# Side-chain swaps in an antibody against a DRBM domain

The target was a DRBM domain-containing protein from Trifolieae.

Target sequence: MYKAQLQELCQRQMWNLPKYSTQQNGGLPHNPSFKASVVVNGVTFITSDAFKTTKEAQNQAALVAFTNLSSSPPSGTLSLHVFALFP

Starting antibody Fv, numbered sequentially along each chain: VH: QVQLQESGPGLVKPSQTLSLTCTVSGDSRSVAQWNWIRQPPGKGLEYIGYIFRSGNANYNPSLKSRVTISRDTSKNQFSLKLSSVTAADTAVYYCASNGLSYWGQGTLVTVSS VL: DVVMTQTPLSLPVTLGQPASISCKSSQSLVGGGGVILLNWFQQRPGQSPKRLISLVSNRDSGVPDRFSGSGSGTDFTLKISRVEAEDVGVYYCWQNLYEKQTFGQGTKLEIK

Predicted structure:
């Protein structure tokens, strides 16, 4: 779960914990859609895609942040070239 | 507290590569994003690009073909290279941290024969 | 490209009076999760820029509370409740939502 990995990174670096923001991205009550952001150490990361739940949206924002803030990105991980900061 | 300092040649000839270094001191572990910005004399600010701790970089599309930003974390240093310079690239160059929260004092680079 | 348009470009103000600077973006600055990626900077004569405000309204540490930011979507305002002599300089808005990050043209604040 990328939220937990991001939190662990922040604790190891002695940074403030990640601060998430989630908003319903249009959609109707019967088919909701969510986007999220996370602020880490004064840098803001956002999701470009929408998700069915707030949990999924936040986890994706955490992935974007962790990927960019990690000194050694995981090898063999597909789609890491996609940075959610850009559509 | 973080301090940033730009360094490099103040004079570059046309068609050459402008090369600058930003040195980070103080609480350097707090810096997760490094940015380059420039300001032509008497004019406004122009964003150049950034690099993250991961080495992932992004550049202003209008400069992307000529710009490289890189990092040397062992020296707490980041660099800017801008190729094929012309007089239009004469500016004060700044490095800045996390969302432009801290800035260096800037260094003037003049492109002239 | 997102064009950031500041008005006025020149702002003479009587010492102790309020000042207001407008910044309008050509596209919405609302990002994922509802965050609005609009920032304000001050550049005093002969100095580097200094960030005053992030995320529309969040004052940076050490910034006097006479500075405030507000706005939504595309229309943003920086206000100085009582201008002091040290406030002379050029003020810039900046958006960092889009791939090409852009500044406004600057507003030069001077004392009448």

All structures and changes in binding were computed, and none was measured.

## The VL loops

The first mutant, VH Q33Y + VL G33A + VL G34L, came out far behind the starting design in the prediction. VH Q33 had rested against target V43, VL G33 had hydrogen-bonded through its backbone to target S21 and K35, and VL G34 had grazed target Q23. The mutant could not be placed reliably, so its contacts were unknown. The starting design remained the reference, the design on which the next mutant was built and against which it was judged.

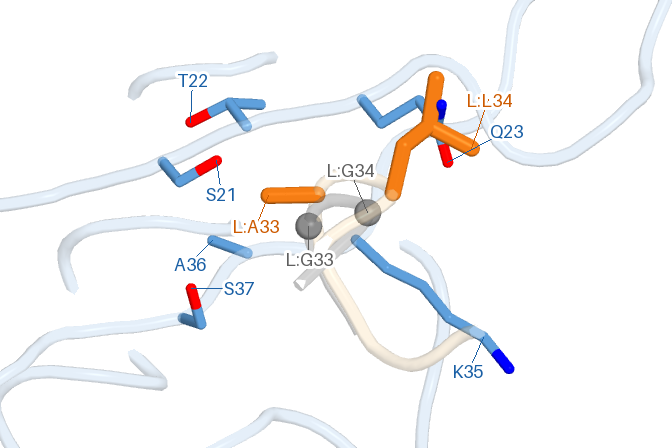
VL G33A + VL G34L overlaid on the reference pose near target S21, Q23 and K35, with old side chains gray, new ones orange and target residues blue. Dashes in these pictures mark polar contacts in a single prediction; only those that persist from model to model count as bonds in the text.

With VL G32A alone, predicted binding was stronger. The glycine had only skimmed the target, whereas the alanine packed against target K35 and I46, and VL V35 gained contact with target T44. The added nonpolar contact probably outweighed the loss of the VL G33 hydrogen bonds and of VH R53 packing against target L69. This mutant became the reference.

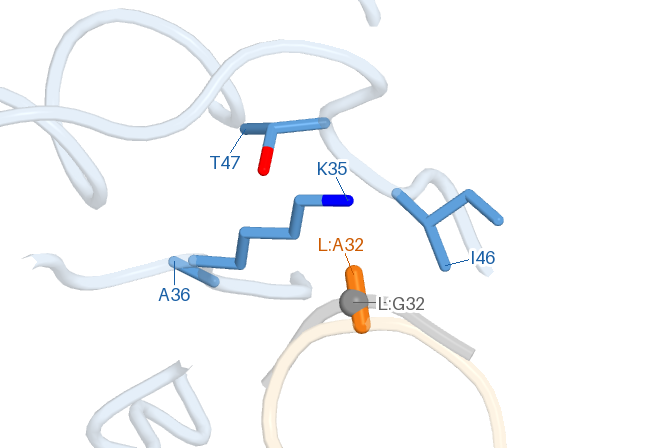
VL G32A beside target K35, A36, I46 and T47.

VL N96L was predicted to be strongly deleterious and was discarded. This CDR-L3 asparagine had made no stable contact with the target, and the leucine merely brushed target F86 and P87. Such marginal contacts did not explain so large a loss.

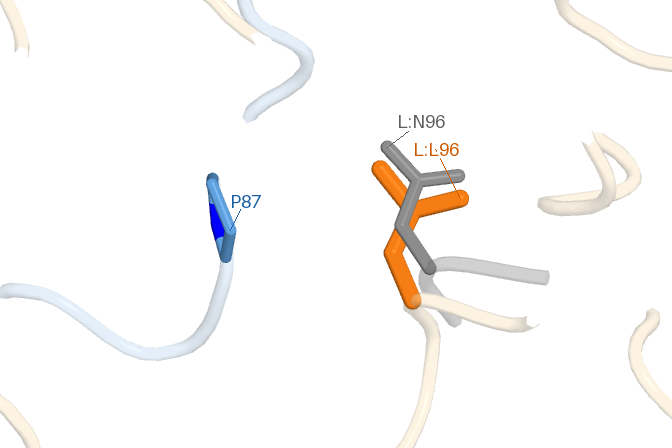
VL N96L near target P87.

## CDR-H1, CDR-H2 and their neighbors

The calculation heavily disfavored VH A32Y + VH F52L + VH R53V. In the reference, VH A32 and VH R53 lay against target W15, the arginine also hydrogen-bonded to target Q13, and VH F52 covered target V43, F45, N68 and L69. No dependable pose emerged for the mutant. Valine cannot replace a side-chain hydrogen bond, and tyrosine may have been too bulky, but the swaps were not tested separately.

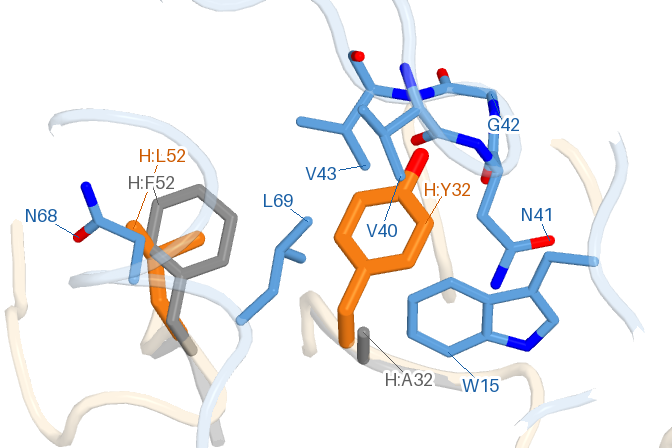
VH A32Y + VH F52L overlaid on the reference pose near target W15, V43, N68 and L69.

Predicted binding was also much weaker with VH A32P + VL L37P + VL L55F. The binder shifted, with VH P32 meeting target V43 instead of W15. VL P37 lost the leucine's contact with target T44, while VL F55 reached target L85. Hydrogen bonds from VH to target Q13, W15 and N41 disappeared. Proline restricts the backbone and may have distorted either loop, and the reference was retained.

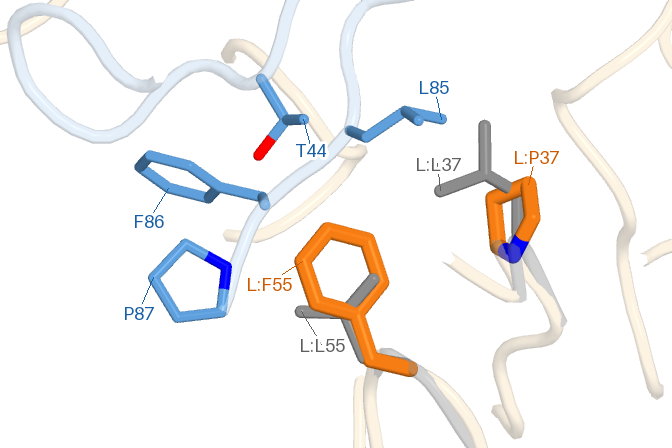
VL L55F + VL L37P near target T44, L85 and F86, with the reference binder overlaid on the new pose.

VH R29K + VH S54G + VL V35I left predicted binding essentially unchanged. VH K29 preserved the backbone hydrogen bond to target W15, and VL I35 lay against target S37 and T44 as valine had. VH G54 gave up the serine's side-chain hydrogen bond and packing at target N68 but kept the bond between backbones, while VH R53 regained target L69. The surviving main-chain bonds may explain the tolerance. The swaps were not carried forward.

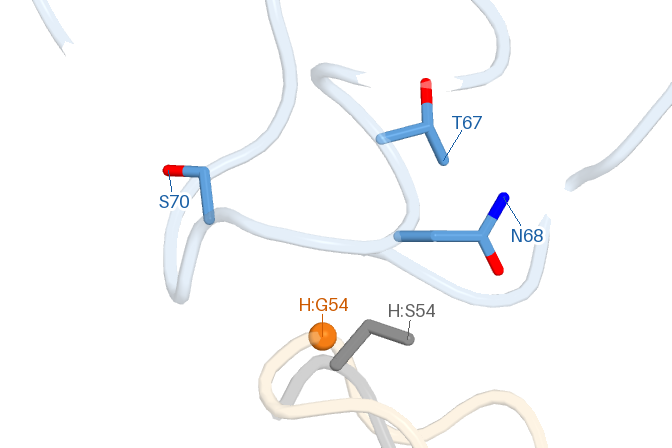
VH S54G beside target T67, N68 and S70.

For VH R29K + VH S54N + VH S101E, predicted binding was sharply reduced. VH R29 had bonded to target W15 and VH S54 to target N68, while VH S101 had no lasting partner. The mutant gave no trustworthy pose. Because the lysine had just been tolerated, suspicion fell on the larger asparagine or the new negative charge, though neither was isolated.

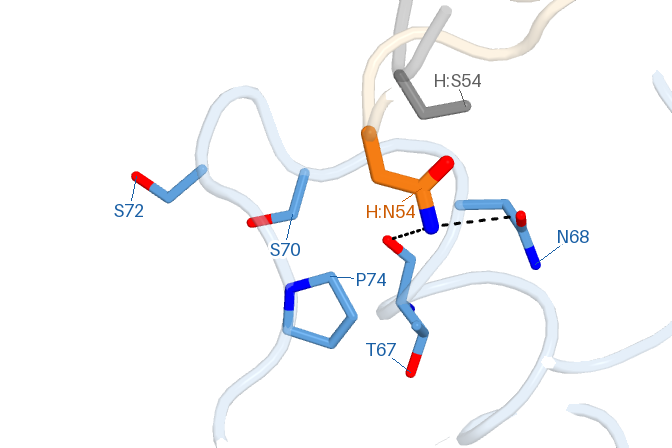
VH S54N near target T67, N68, S70 and S72.

VH R29K + VL A32S + VL K100R likewise fell far behind in the prediction. VL A32 had packed against target K35 and I46, VH R29 had bonded to target W15 through its backbone, and VL K100 had made no steady contact. With the mutant's placement uncertain, the contacts could not explain why such mild swaps cost so much together.

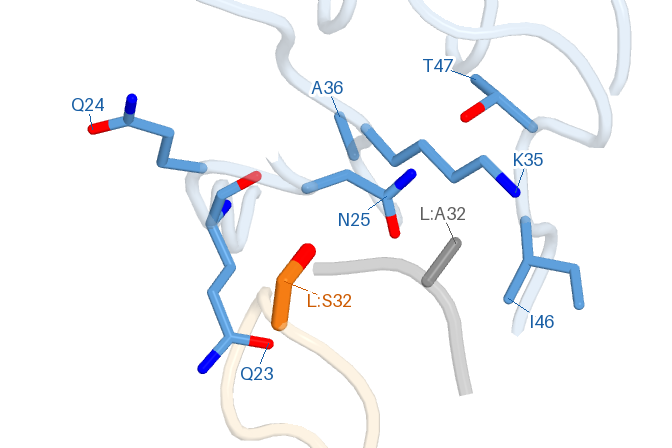
VL A32S overlaid on the reference pose near target K35, A36, I46 and T47.

## CDR-H3 and the surface around target V43

VH S30R + VH G99E + VL E99A was favored by the calculation and became the reference. VH G99 had scarcely reached target G42 and V43, but the glutamate packed against both and hydrogen-bonded to the backbone of target T44. A carboxylate is well suited to accepting a bond from an exposed strand amide. VH R30 kept the backbone bond to target N41, VL position 99 still had no stable partner, and VH Q33 lost contact with target V43. The new glutamate was the likeliest contributor, although its effect was not isolated.

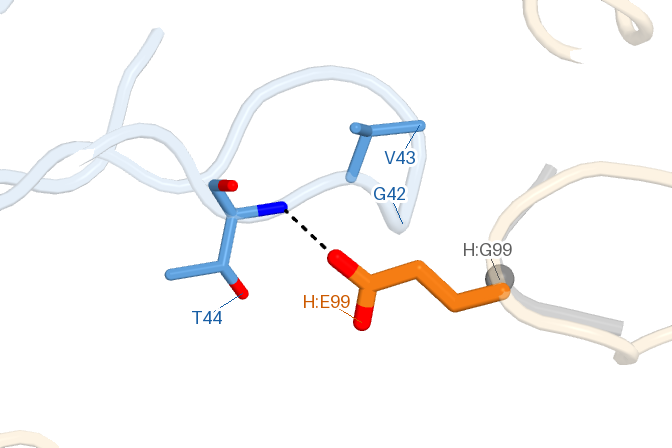
VH G99E beside target G42, V43 and T44.

The next mutant, VH R30S + VH F52M + VL V35I, was predicted to be roughly neutral and was not adopted. VH M52 kept the contacts with target F45 and N68 but lost target V43, which VH Q33 touched again. VH E99 added a hydrogen bond to target T44, and VL I35 matched the valine's contacts. Serine at VH position 30 bonded to target N41 just as arginine had, as expected for a main-chain interaction.

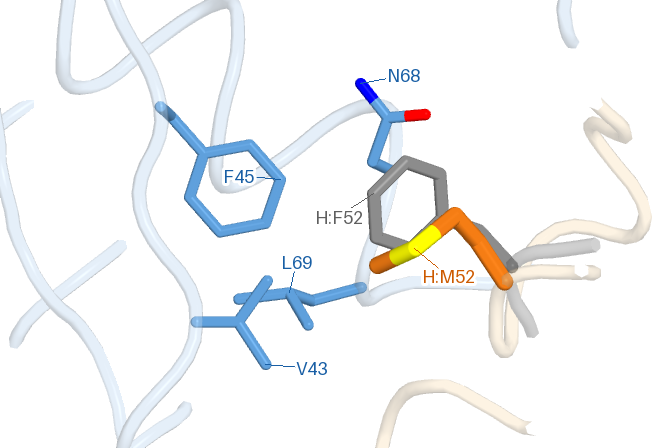
VH F52M near target V43, F45, N68 and L69.

Predicted binding was far weaker for VH N56R + VH E99N + VL N96R. The swaps replaced VH N56, a hydrogen-bond partner of target N68, shortened the side chain that had reached target T44, and placed a large cation at a VL position without steady contacts. Any of these might have been responsible, and there was no reliable pose to distinguish them.

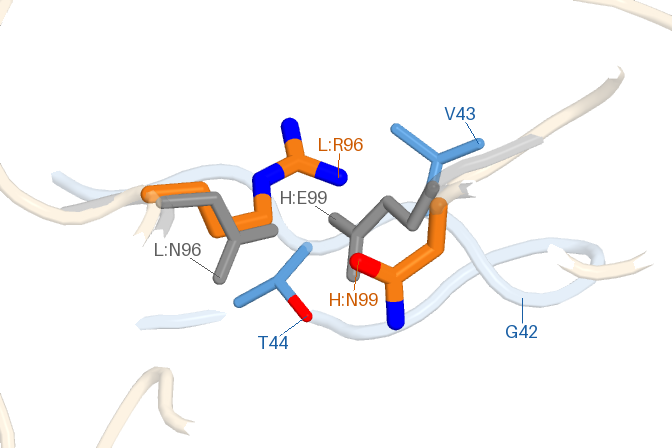
VH E99N + VL N96R overlaid on the reference pose, with target G42, V43 and T44.

VH A32V + VH F52M + VL N96L improved predicted binding and became the reference. Where alanine had contacted only target W15, VH V32 also reached target V43 and L69. VH M52 again held target F45 and N68 while releasing V43, so the branched valine plausibly filled hydrophobic space beside it. VH R53 and VH S54 gained hydrogen bonds to the backbones of target L69 and T67, respectively, and VH R30 settled against target N41.

VL L96 only grazed target L85. The same swap had been strongly disfavored alone in an earlier reference, so either its effect depended on its surroundings or the accompanying swaps outweighed it.

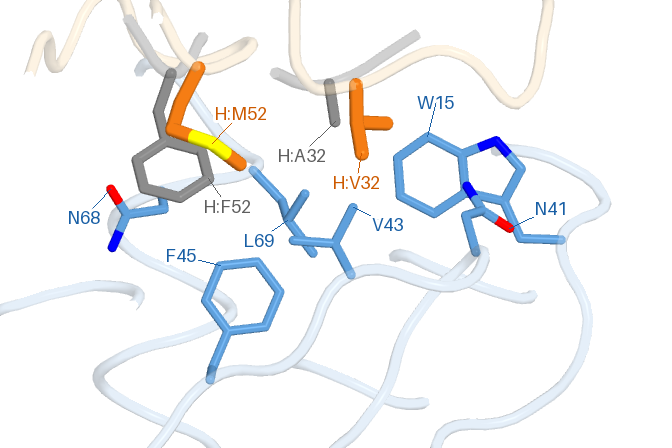
VH F52M + VH A32V among target W15, V43, F45, N68 and L69.

## Contacts along the target's strands and tail

The calculation scarcely distinguished VH S54G + VL A32S + VL Y98H from the reference, which was kept. VL S32 preserved the alanine's contacts and added packing and a hydrogen bond at target T47. VH G54 retained only its backbone bond to target N68, and VL H98 lost a faint contact with target F86. Gains and losses may have cancelled, and serine evidently could fit at VL position 32 in this setting.

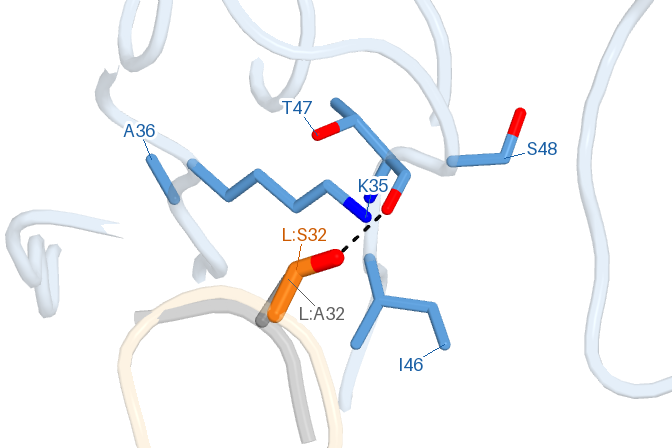
VL A32S beside target K35, A36, I46 and T47.

VH E99H + VL A99F + VL Q101F was predicted to be highly deleterious. In the reference, VH E99 lay against target V43 and hydrogen-bonded to target T44, VL A99 now contacted target F86, and VL Q101 brushed target L85. The mutant could not be positioned with confidence. Loss of the glutamate's bonds and crowding by the aromatic rings were both possible causes.

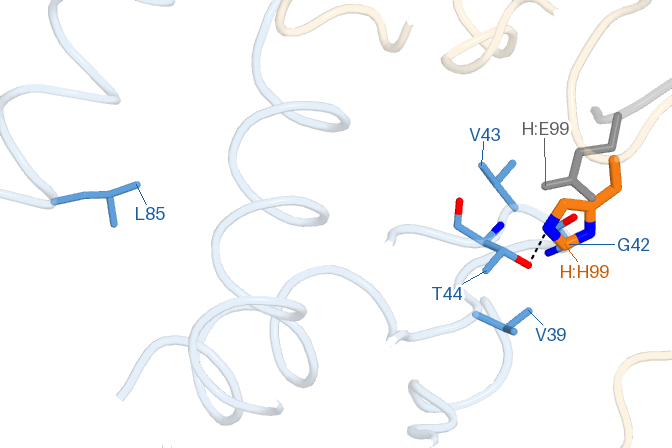
VH E99H near target G42, V43, T44 and L85.

With VH E99K + VL A32L + VL V35Q, predicted binding was greatly reduced. Lysine reversed the charge facing target T44 and could not accept hydrogen bonds as glutamate had. Leucine may have overfilled the alanine's site against target K35, A36 and I46, while glutamine put a polar group where valine had met target T44. Without a dependable pose, these explanations remained inferences.

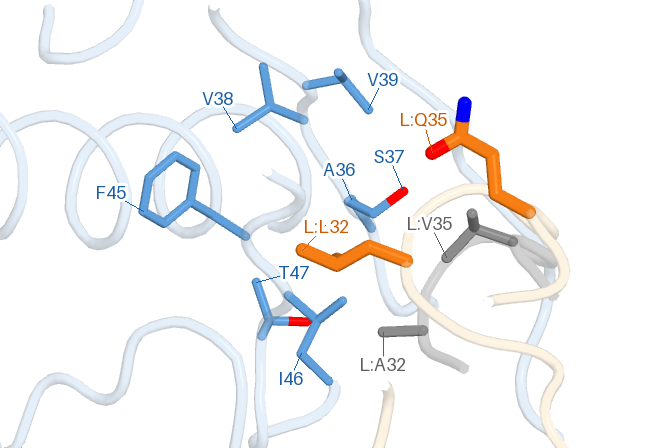
VL A32L + VL V35Q overlaid on the reference pose near target A36, S37, I46 and T47.

VH N58L + VL G33S + VL Q101I came out far behind in the prediction. VH L58 still contacted target F86, and VL I101 still grazed target L85. VL S33, however, touched target K35 without the glycine's backbone hydrogen bond. VL A32 lost target I46, VL V35 lost target T44, and VH S54 lost its bond to target T67. The clustering of losses in CDR-L1 suggested that the loop relied on glycine's conformational freedom.

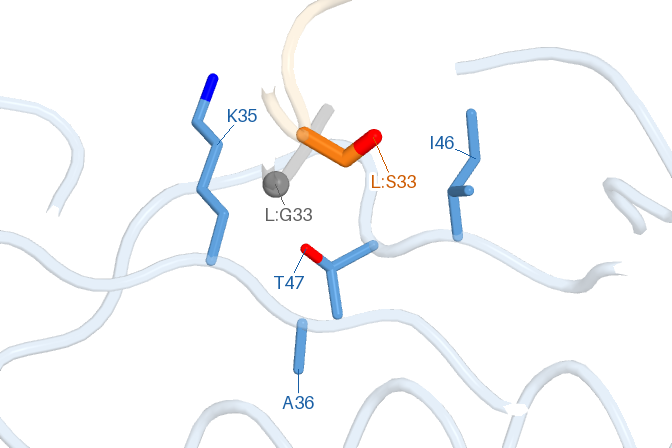
VL G33S near target K35, A36 and I46, with the reference binder overlaid on the new pose.

## The interface as a whole

The best design carried VH S30R + VH A32V + VH F52M + VH G99E + VL G32A + VL N96L + VL E99A. Its predicted binding was much stronger than that of the starting design, and its interface was modelled with confidence.

Final sequence: VH: QVQLQESGPGLVKPSQTLSLTCTVSGDSRRVVQWNWIRQPPGKGLEYIGYIMRSGNANYNPSLKSRVTISRDTSKNQFSLKLSSVTAADTAVYYCASNELSYWGQGTLVTVSS VL: DVVMTQTPLSLPVTLGQPASISCKSSQSLVGAGGVILLNWFQQRPGQSPKRLISLVSNRDSGVPDRFSGSGSGTDFTLKISRVEAEDVGVYYCWQLLYAKQTFGQGTKLEIK

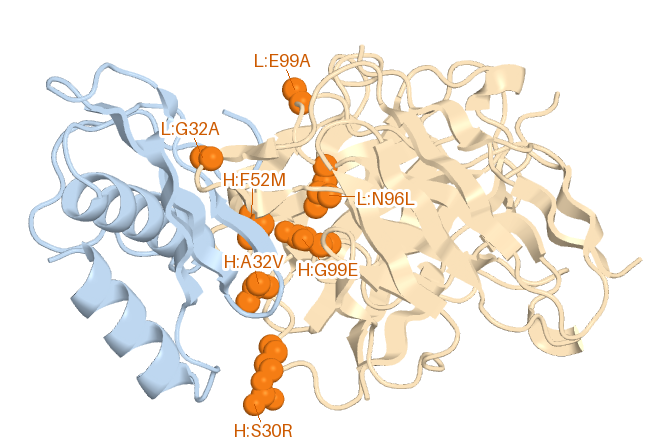
The final complex, with the target pale blue, the binder pale orange and side chains that differ from the start as orange spheres.

The predictions favored moderately sized nonpolar side chains over target W15, V43, F45 and L69, with valine at VH position 32 paired with methionine at VH position 52. Around this patch, VH R53 bonded to target Q13, and VH S54 and VH N56 to target N68. VH positions 29 and 30 bonded through their backbones and tolerated some variation. Along the target's strands, the favored designs had glutamate at VH position 99 to bond with target T44, nonpolar VL V35 and VL L37 against that same threonine, a small residue at VL position 32, and glycine at VL position 33.

The calculation disfavored mutants with bulky residues at position 32 of either chain, prolines at VH position 32 and VL position 37, or replacements for VH R53, VH N56, VH E99 or VL G33. Those swaps all came in combinations, so each was a probable hazard rather than an established one.